# A nanobody interface on a START domain-containing protein

A helical phenylalanine, surrounded in the modelled complex by aromatic side chains of the binder, was the most distinctive residue of this site on a START domain-containing protein. The binder was a 116-residue nanobody. All structures and binding effects described here were computed, not measured.

Target sequence: RKYILSCKQNEVPLSVPWDPSNQKGMGFNNVLALTLLASRGAWELVSVQNGIKLYSCEEGGLLSFRIEMRACVSAEQAFLLLSDLQHRAAWDKHYQKCSLIQAADEDDAIYSVESLAIRKGLRPQDFVVLMSRRRPCQSSRDPYVIAFRSVTLPAAPPSPDFTRSEVLCAGFIVQQLNSSETRISYYNQATPAVLPYISKDIAGLSVESHALFLACKTFLENN

Starting nanobody: QLQLVESGGGLVQAGGSLRLSCTASGSTGSAGWFRQGPGKEREFVAYIFSSGGRTYYADSVKGRFTISRDNAKNTLYLQMNSLKSEDTAVYYCAALVTGDSVNFVWGKGTRVTVSS

In silico complex, binder last:
Amino acid sequence: RKYILSCKQNEVPLSVPWDPSNQKGMGFNNVLALTLLASRGAWELVSVQNGIKLYSCEEGGLLSFRIEMRACVSAEQAFLLLSDLQHRAAWDKHYQKCSLIQAADEDDAIYSVESLAIRKGLRPQDFVVLMSRRRPCQSSRDPYVIAFRSVTLPAAPPSPDFTRSEVLCAGFIVQQLNSSETRISYYNQATPAVLPYISKDIAGLSVESHALFLACKTFLENN
Amino acid sequence: QLQLVESGGGLVQAGGSLRLSCTASGSTGSAGWFRQGPGKEREFVAYIFSSGGRTYYADSVKGRFTISRDNAKNTLYLQMNSLKSEDTAVYYCAALVTGDSVNFVWGKGTRVTVSS
Repeated sequence: RKYILSCKQNEVPLSVPWDPSNQKGMGFNNVLALTLLASRGAWELVSVQNGIKLYSCEEGGLLSFRIEMRACVSAEQAFLLLSDLQHRAAWDKHYQKCSLIQAADEDDAIYSVESLAIRKGLRPQDFVVLMSRRRPCQSSRDPYVIAFRSVTLPAAPPSPDFTRSEVLCAGFIVQQLNSSETRISYYNQATPAVLPYISKDIAGLSVESHALFLACKTFLENN
Repeated sequence: QLQLVESGGGLVQAGGSLRLSCTASGSTGSAGWFRQGPGKEREFVAYIFSSGGRTYYADSVKGRFTISRDNAKNTLYLQMNSLKSEDTAVYYCAALVTGDSVNFVWGKGTRVTVSS
């Protein structure tokens, strides 16, 4: 069984230059992109393990994944824990190091992230990402949002020690369901550079994704 | 299910003004306006958060368009001034709704045509 992605997508600019004169606009666009991705109607269920659901969606030659789970943690606590990238390595074994490069404001910050290589024998990866987060006010029905997108800036040029990898659209949408449970949905839009491996290994990615997000759920419920 | 109905579109000369309204059948979260011009993809125009009144605008409309809302009437507005021919599009309102899932709910759109 193979998942073959037929893609005619030309090279899409994945990283955008950080624009200090438009920091709030870039943060908003990041959040809006994730919210639009989540609102697609074409999500197809791939697998369910331990109550954790994996969906996929193909649009415009890009393959996207959604992981959905419920956790016994408040939405605000989950938001705080998930948006603290320095603690992501506690549950995400692929994250090795995370360093703040620049805080644009309390809701938008640029991080350098080091991660395991995509495959054995390749260099480890690094990312330069804008993390943008938004919380609802007391009277709002908006969800909590944590969005990631790769940016470029002169202070963080590519290094020969790493493969500079890119995030087009990824992040968490967090919604309080009741007094004891929160729905956590993770999205990741695969890039053209990664598509052949994701397509060929979707069953392996499914197993690893379930294990990863079970660890995430455990982390959220214990903290 | 939440319903959104846009109104206020029409034909207007370049340099003119138009005010769009979007009435929701119930309360909404954050909301915004998007547009789709002939042969183009739908694009972001303006957005307003449910609290604090924070607003964001596409660069192409900054200083010309103003988004506002009246939560008591469940109505979203877009005041469009100094209209240009490139503003010709179908304008859609969208509102963030949370329930069993988190979605934007979209209206059916209202057509704005700017003649030279």

Numbering ran sequentially along each chain, without an antibody scheme. Binder F44, Y47, F49 and Y56 gathered around that phenylalanine, target F28, while binder F104 lay against target L32, T35, L36 and S39. Each mutant was made from the template, meaning the best design up to that point.

## CDR3 beside the target strands

The first replacement was V102Y, and predicted binding deteriorated sharply. Binder V102 had rested against target P143, I173 and Q175, whereas the mutant could not be placed reliably. A space suited to a compact, branched side chain probably could not hold an aromatic ring.

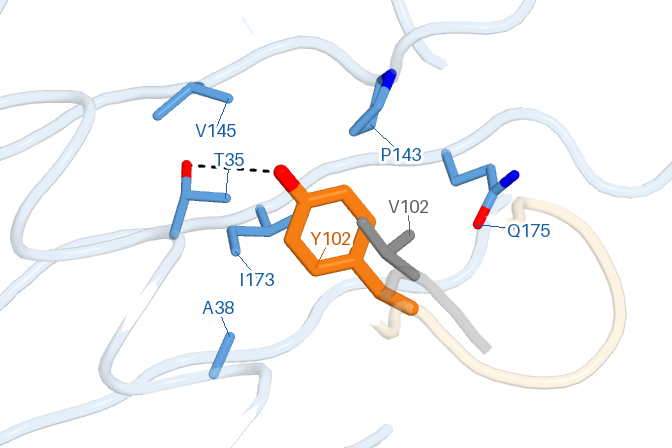
V102Y, with the old side chain in gray, the new one in orange, and target residues including P143, I173 and Q175 in blue. These views use one predicted model apiece and draw its polar contacts as dashes; the description keeps to bonds found in a majority of the models.

With D100N, the binder's modelled grip was greatly loosened. Binder D100 had formed a backbone hydrogen bond with target R183, but asparagine gave no dependable complex. Since the two side chains are similar in shape, losing the negative charge near an arginine may have mattered.

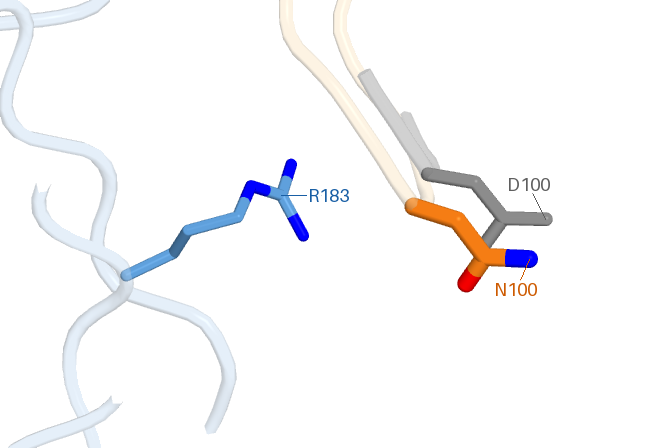
D100N beside target R183.

## CDR2, CDR3 and the target loop

For S51G, predicted binding improved, and this mutant became the template. Serine and glycine alike only grazed target C137, so direct contacts did not explain the gain. Glycine may have eased a turn in CDR2.

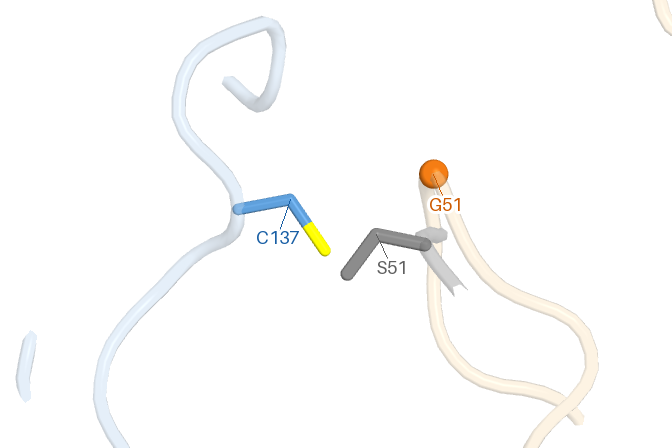
S51G beside target C137.

Relative to the new template, G99E was computed to bind far worse. Binder G99, whose backbone hydrogen bond had gone to target Q175 in the starting design, now bonded to target R183. With glutamate no trustworthy arrangement emerged, leaving the cause unclear.

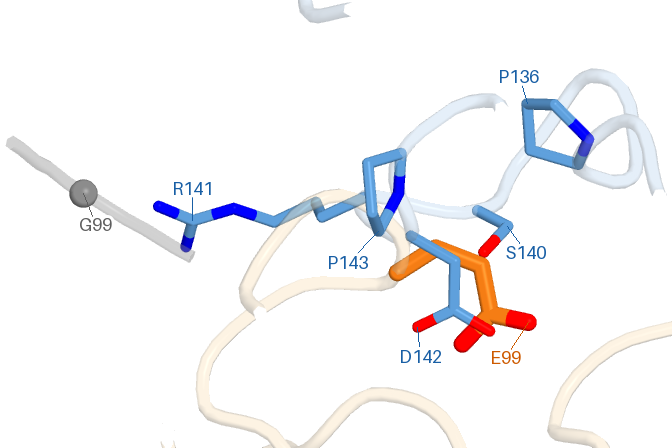
G99E laid onto the template's pose, with target P136, S140, R141, D142 and P143.

## Around target F28 and R134

Y56H kept the predicted grip about as it was, and the template retained tyrosine. Both rings lay against target F28, which suggested that a smaller aromatic side chain could supply this contact.

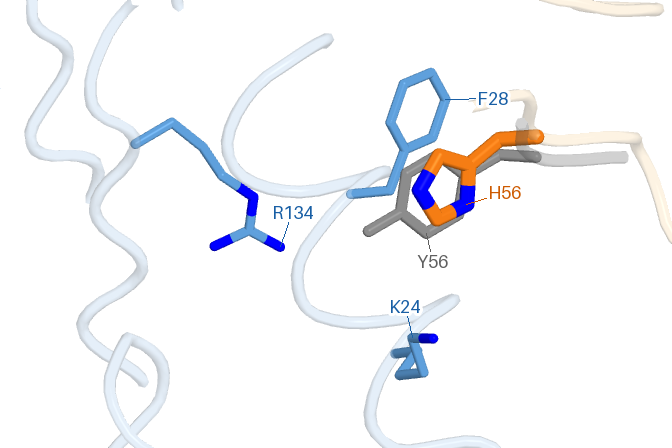
Y56H with target K24, F28 and R134.

In the case of G51W, expected binding deteriorated. Where glycine had skimmed target C137, tryptophan pressed against R134, P136 and C137, but binder V102 lost its contact with target P143. The added bulk may have shifted the binder at the expense of more useful packing.

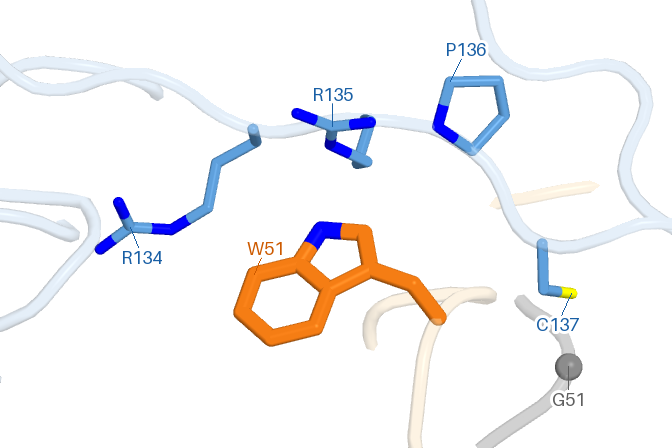
G51W with target R134 to C137, the old binder laid onto the new pose.

Y47N fell far below the template in predicted binding. Binder Y47 had leaned on target F28, and the mutant had no convincing placement. A short polar amide was probably a poor substitute for a broad ring beside this hydrophobic residue.

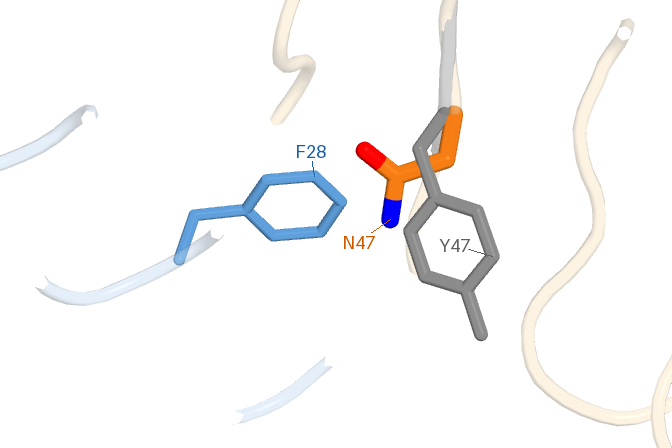
Y47N laid onto the template's pose, beside target F28.

## The polar contacts of CDR3

D100Q loosened the modelled grip. In this template binder D100 only brushed target R183; glutamine made a backbone hydrogen bond to it, and binder F34 gained contact with target L36. These additions did not account for the decline, but both amides tried at position 100 fared worse than aspartate, consistent with a preference for its charge.

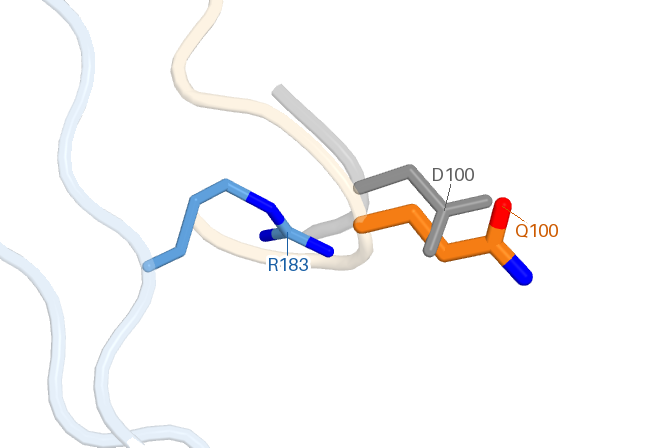
D100Q beside target R183.

For N103D, predicted binding held steady, and the replacement was not carried forward. Either residue made only marginal contact with target S39. Binder F34 again reached target L36, without evident benefit.

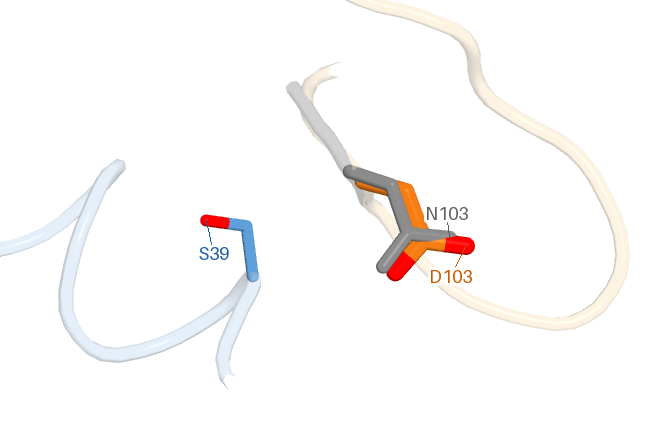
N103D beside target S39.

Against the template, T98Y showed a large drop in computed binding. Binder T98 had hydrogen-bonded to the backbone of target R141 and nestled against P143. Tyrosine merely lay against R141, presumably because its hydroxyl sat too far out to reproduce the bond.

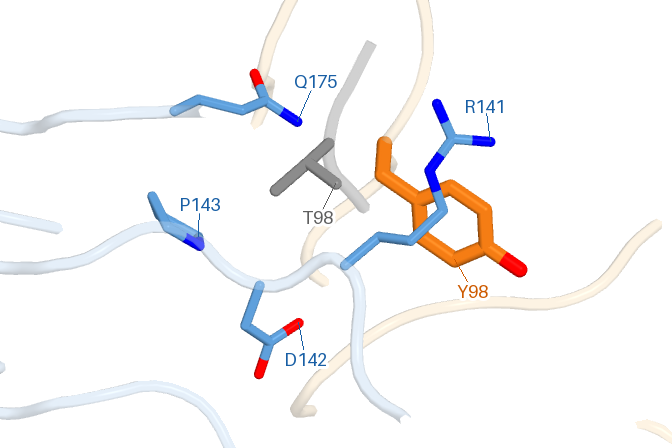
T98Y with target R141, D142, P143 and Q175.

When the binder was altered by G99H, its predicted hold weakened severely. The template's backbone hydrogen bond to target R183 gave way to an uncertain complex, from which no specific clash could be inferred.

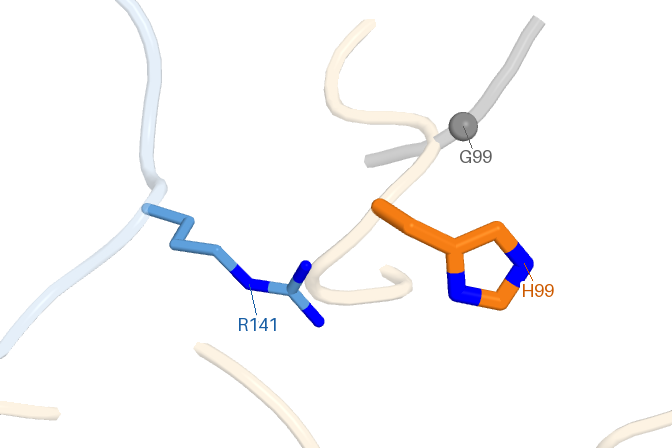
G99H beside target R141.

For G99S, expected binding also deteriorated greatly. Glycine's backbone bond to target R183 had no counterpart that could be trusted, since the mutant's placement was unresolved. Serine is small, so bulk alone seemed an insufficient explanation at this position.

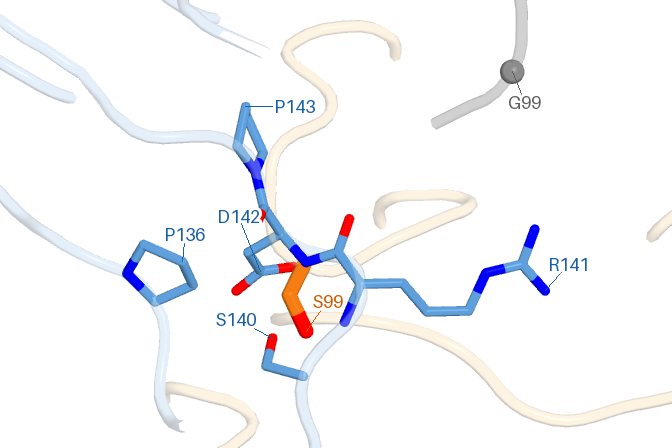
G99S laid onto the template's pose, with target P136 and S140 to P143.

T98E was predicted to bind far worse than the template. No reliable binding mode replaced the one in which threonine engaged target R141 and P143. Although glutamate might in principle pair with the arginine, this result and T98Y both suggested a need for threonine's short reach and close fit.

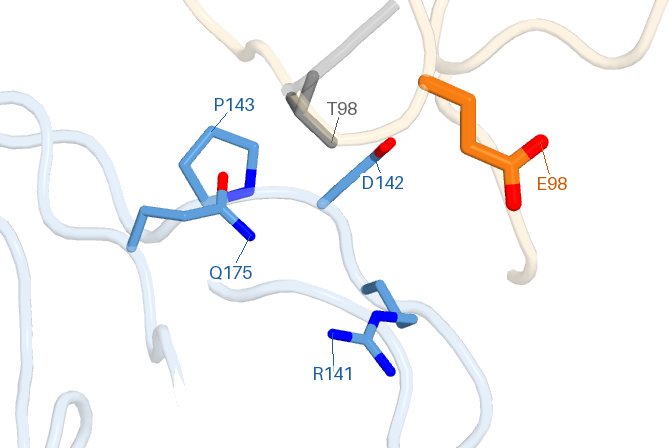
T98E with target R141, D142, P143 and Q175.

G99D tightened the modelled grip and joined S51G in the template. Aspartate lost glycine's backbone bond to target R183 and made no persistent target contact. Elsewhere, binder T98 and D100 gained backbone hydrogen bonds to target Q175 and binder F34 met target L36, while binder S50 lost a hydrogen bond to target D142. Aspartate may have favored a different CDR3 conformation, though the contacts did not show why glutamate, histidine and serine behaved so differently.

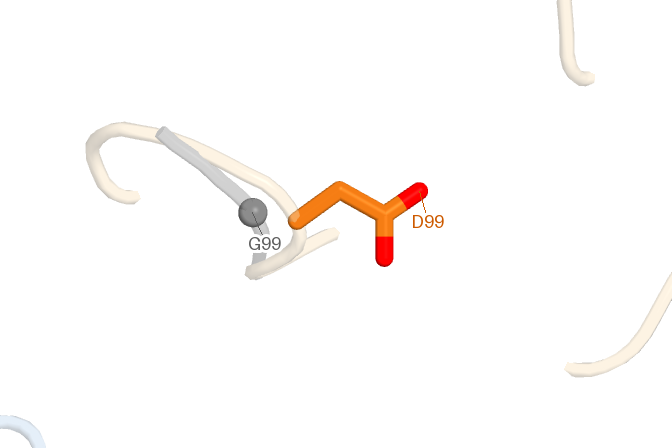
G99D, with no target residue close enough to be drawn.

## CDR2 opposite target R134

With R54E, predicted binding improved, and the replacement was kept. Binder R54 had held a positive charge near target R134, whereas glutamate formed a salt bridge with it. Exchanging repulsion for attraction was the likely source of the gain.

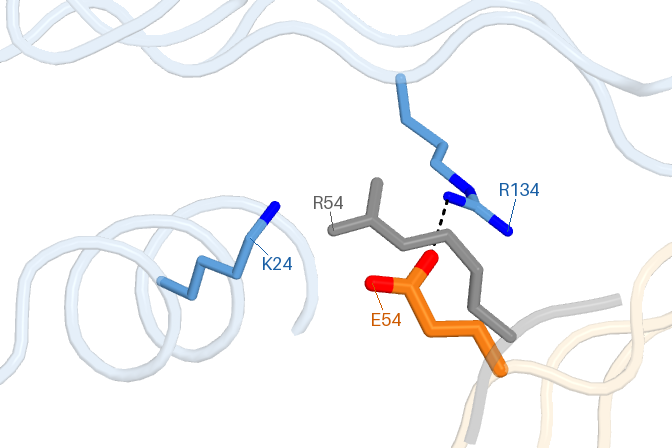
R54E with target K24 and R134.

## The interface as a whole

The best design carried S51G, G99D and R54E. It was predicted to bind far better than the starting nanobody, and its interface was modelled with confidence.

Final nanobody: QLQLVESGGGLVQAGGSLRLSCTASGSTGSAGWFRQGPGKEREFVAYIFSGGGETYYADSVKGRFTISRDNAKNTLYLQMNSLKSEDTAVYYCAALVTDDSVNFVWGKGTRVTVSS

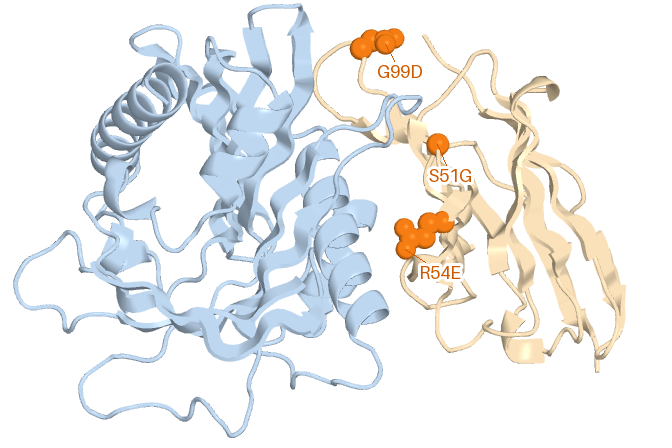
The final complex, with the target in pale blue, the binder in pale orange, and side chains that differ from the start as orange spheres.

The predictions favored an aromatic face against the target's helical surface. Binder F44, Y47, F49 and Y56 surrounded target F28, with histidine tolerated at 56 but asparagine strongly disfavored at 47. Binder F34 and F104 extended this face toward target L36, and binder S27, S30 and S50 hydrogen-bonded to target R141, D142 and S140, respectively, although none of these latter positions was varied.

In CDR3, the models preferred compact side chains where the fit was close: threonine at 98 for the backbone of target R141, and valine at 102 against target P143, I173 and Q175. They favored aspartate at both 99 and 100, with its effect at 99 apparently indirect, while 103 accepted asparagine or aspartate. In CDR2, they favored glycine at 51 and glutamate at 54, opposite target R134.

The predictions argued against large rings at binder positions 51, 98 and 102, glutamate at 98, neutral amides at 100 and a positive charge at 54. At 99, they strongly disfavored serine, histidine and even glutamate, despite its sharing aspartate's charge.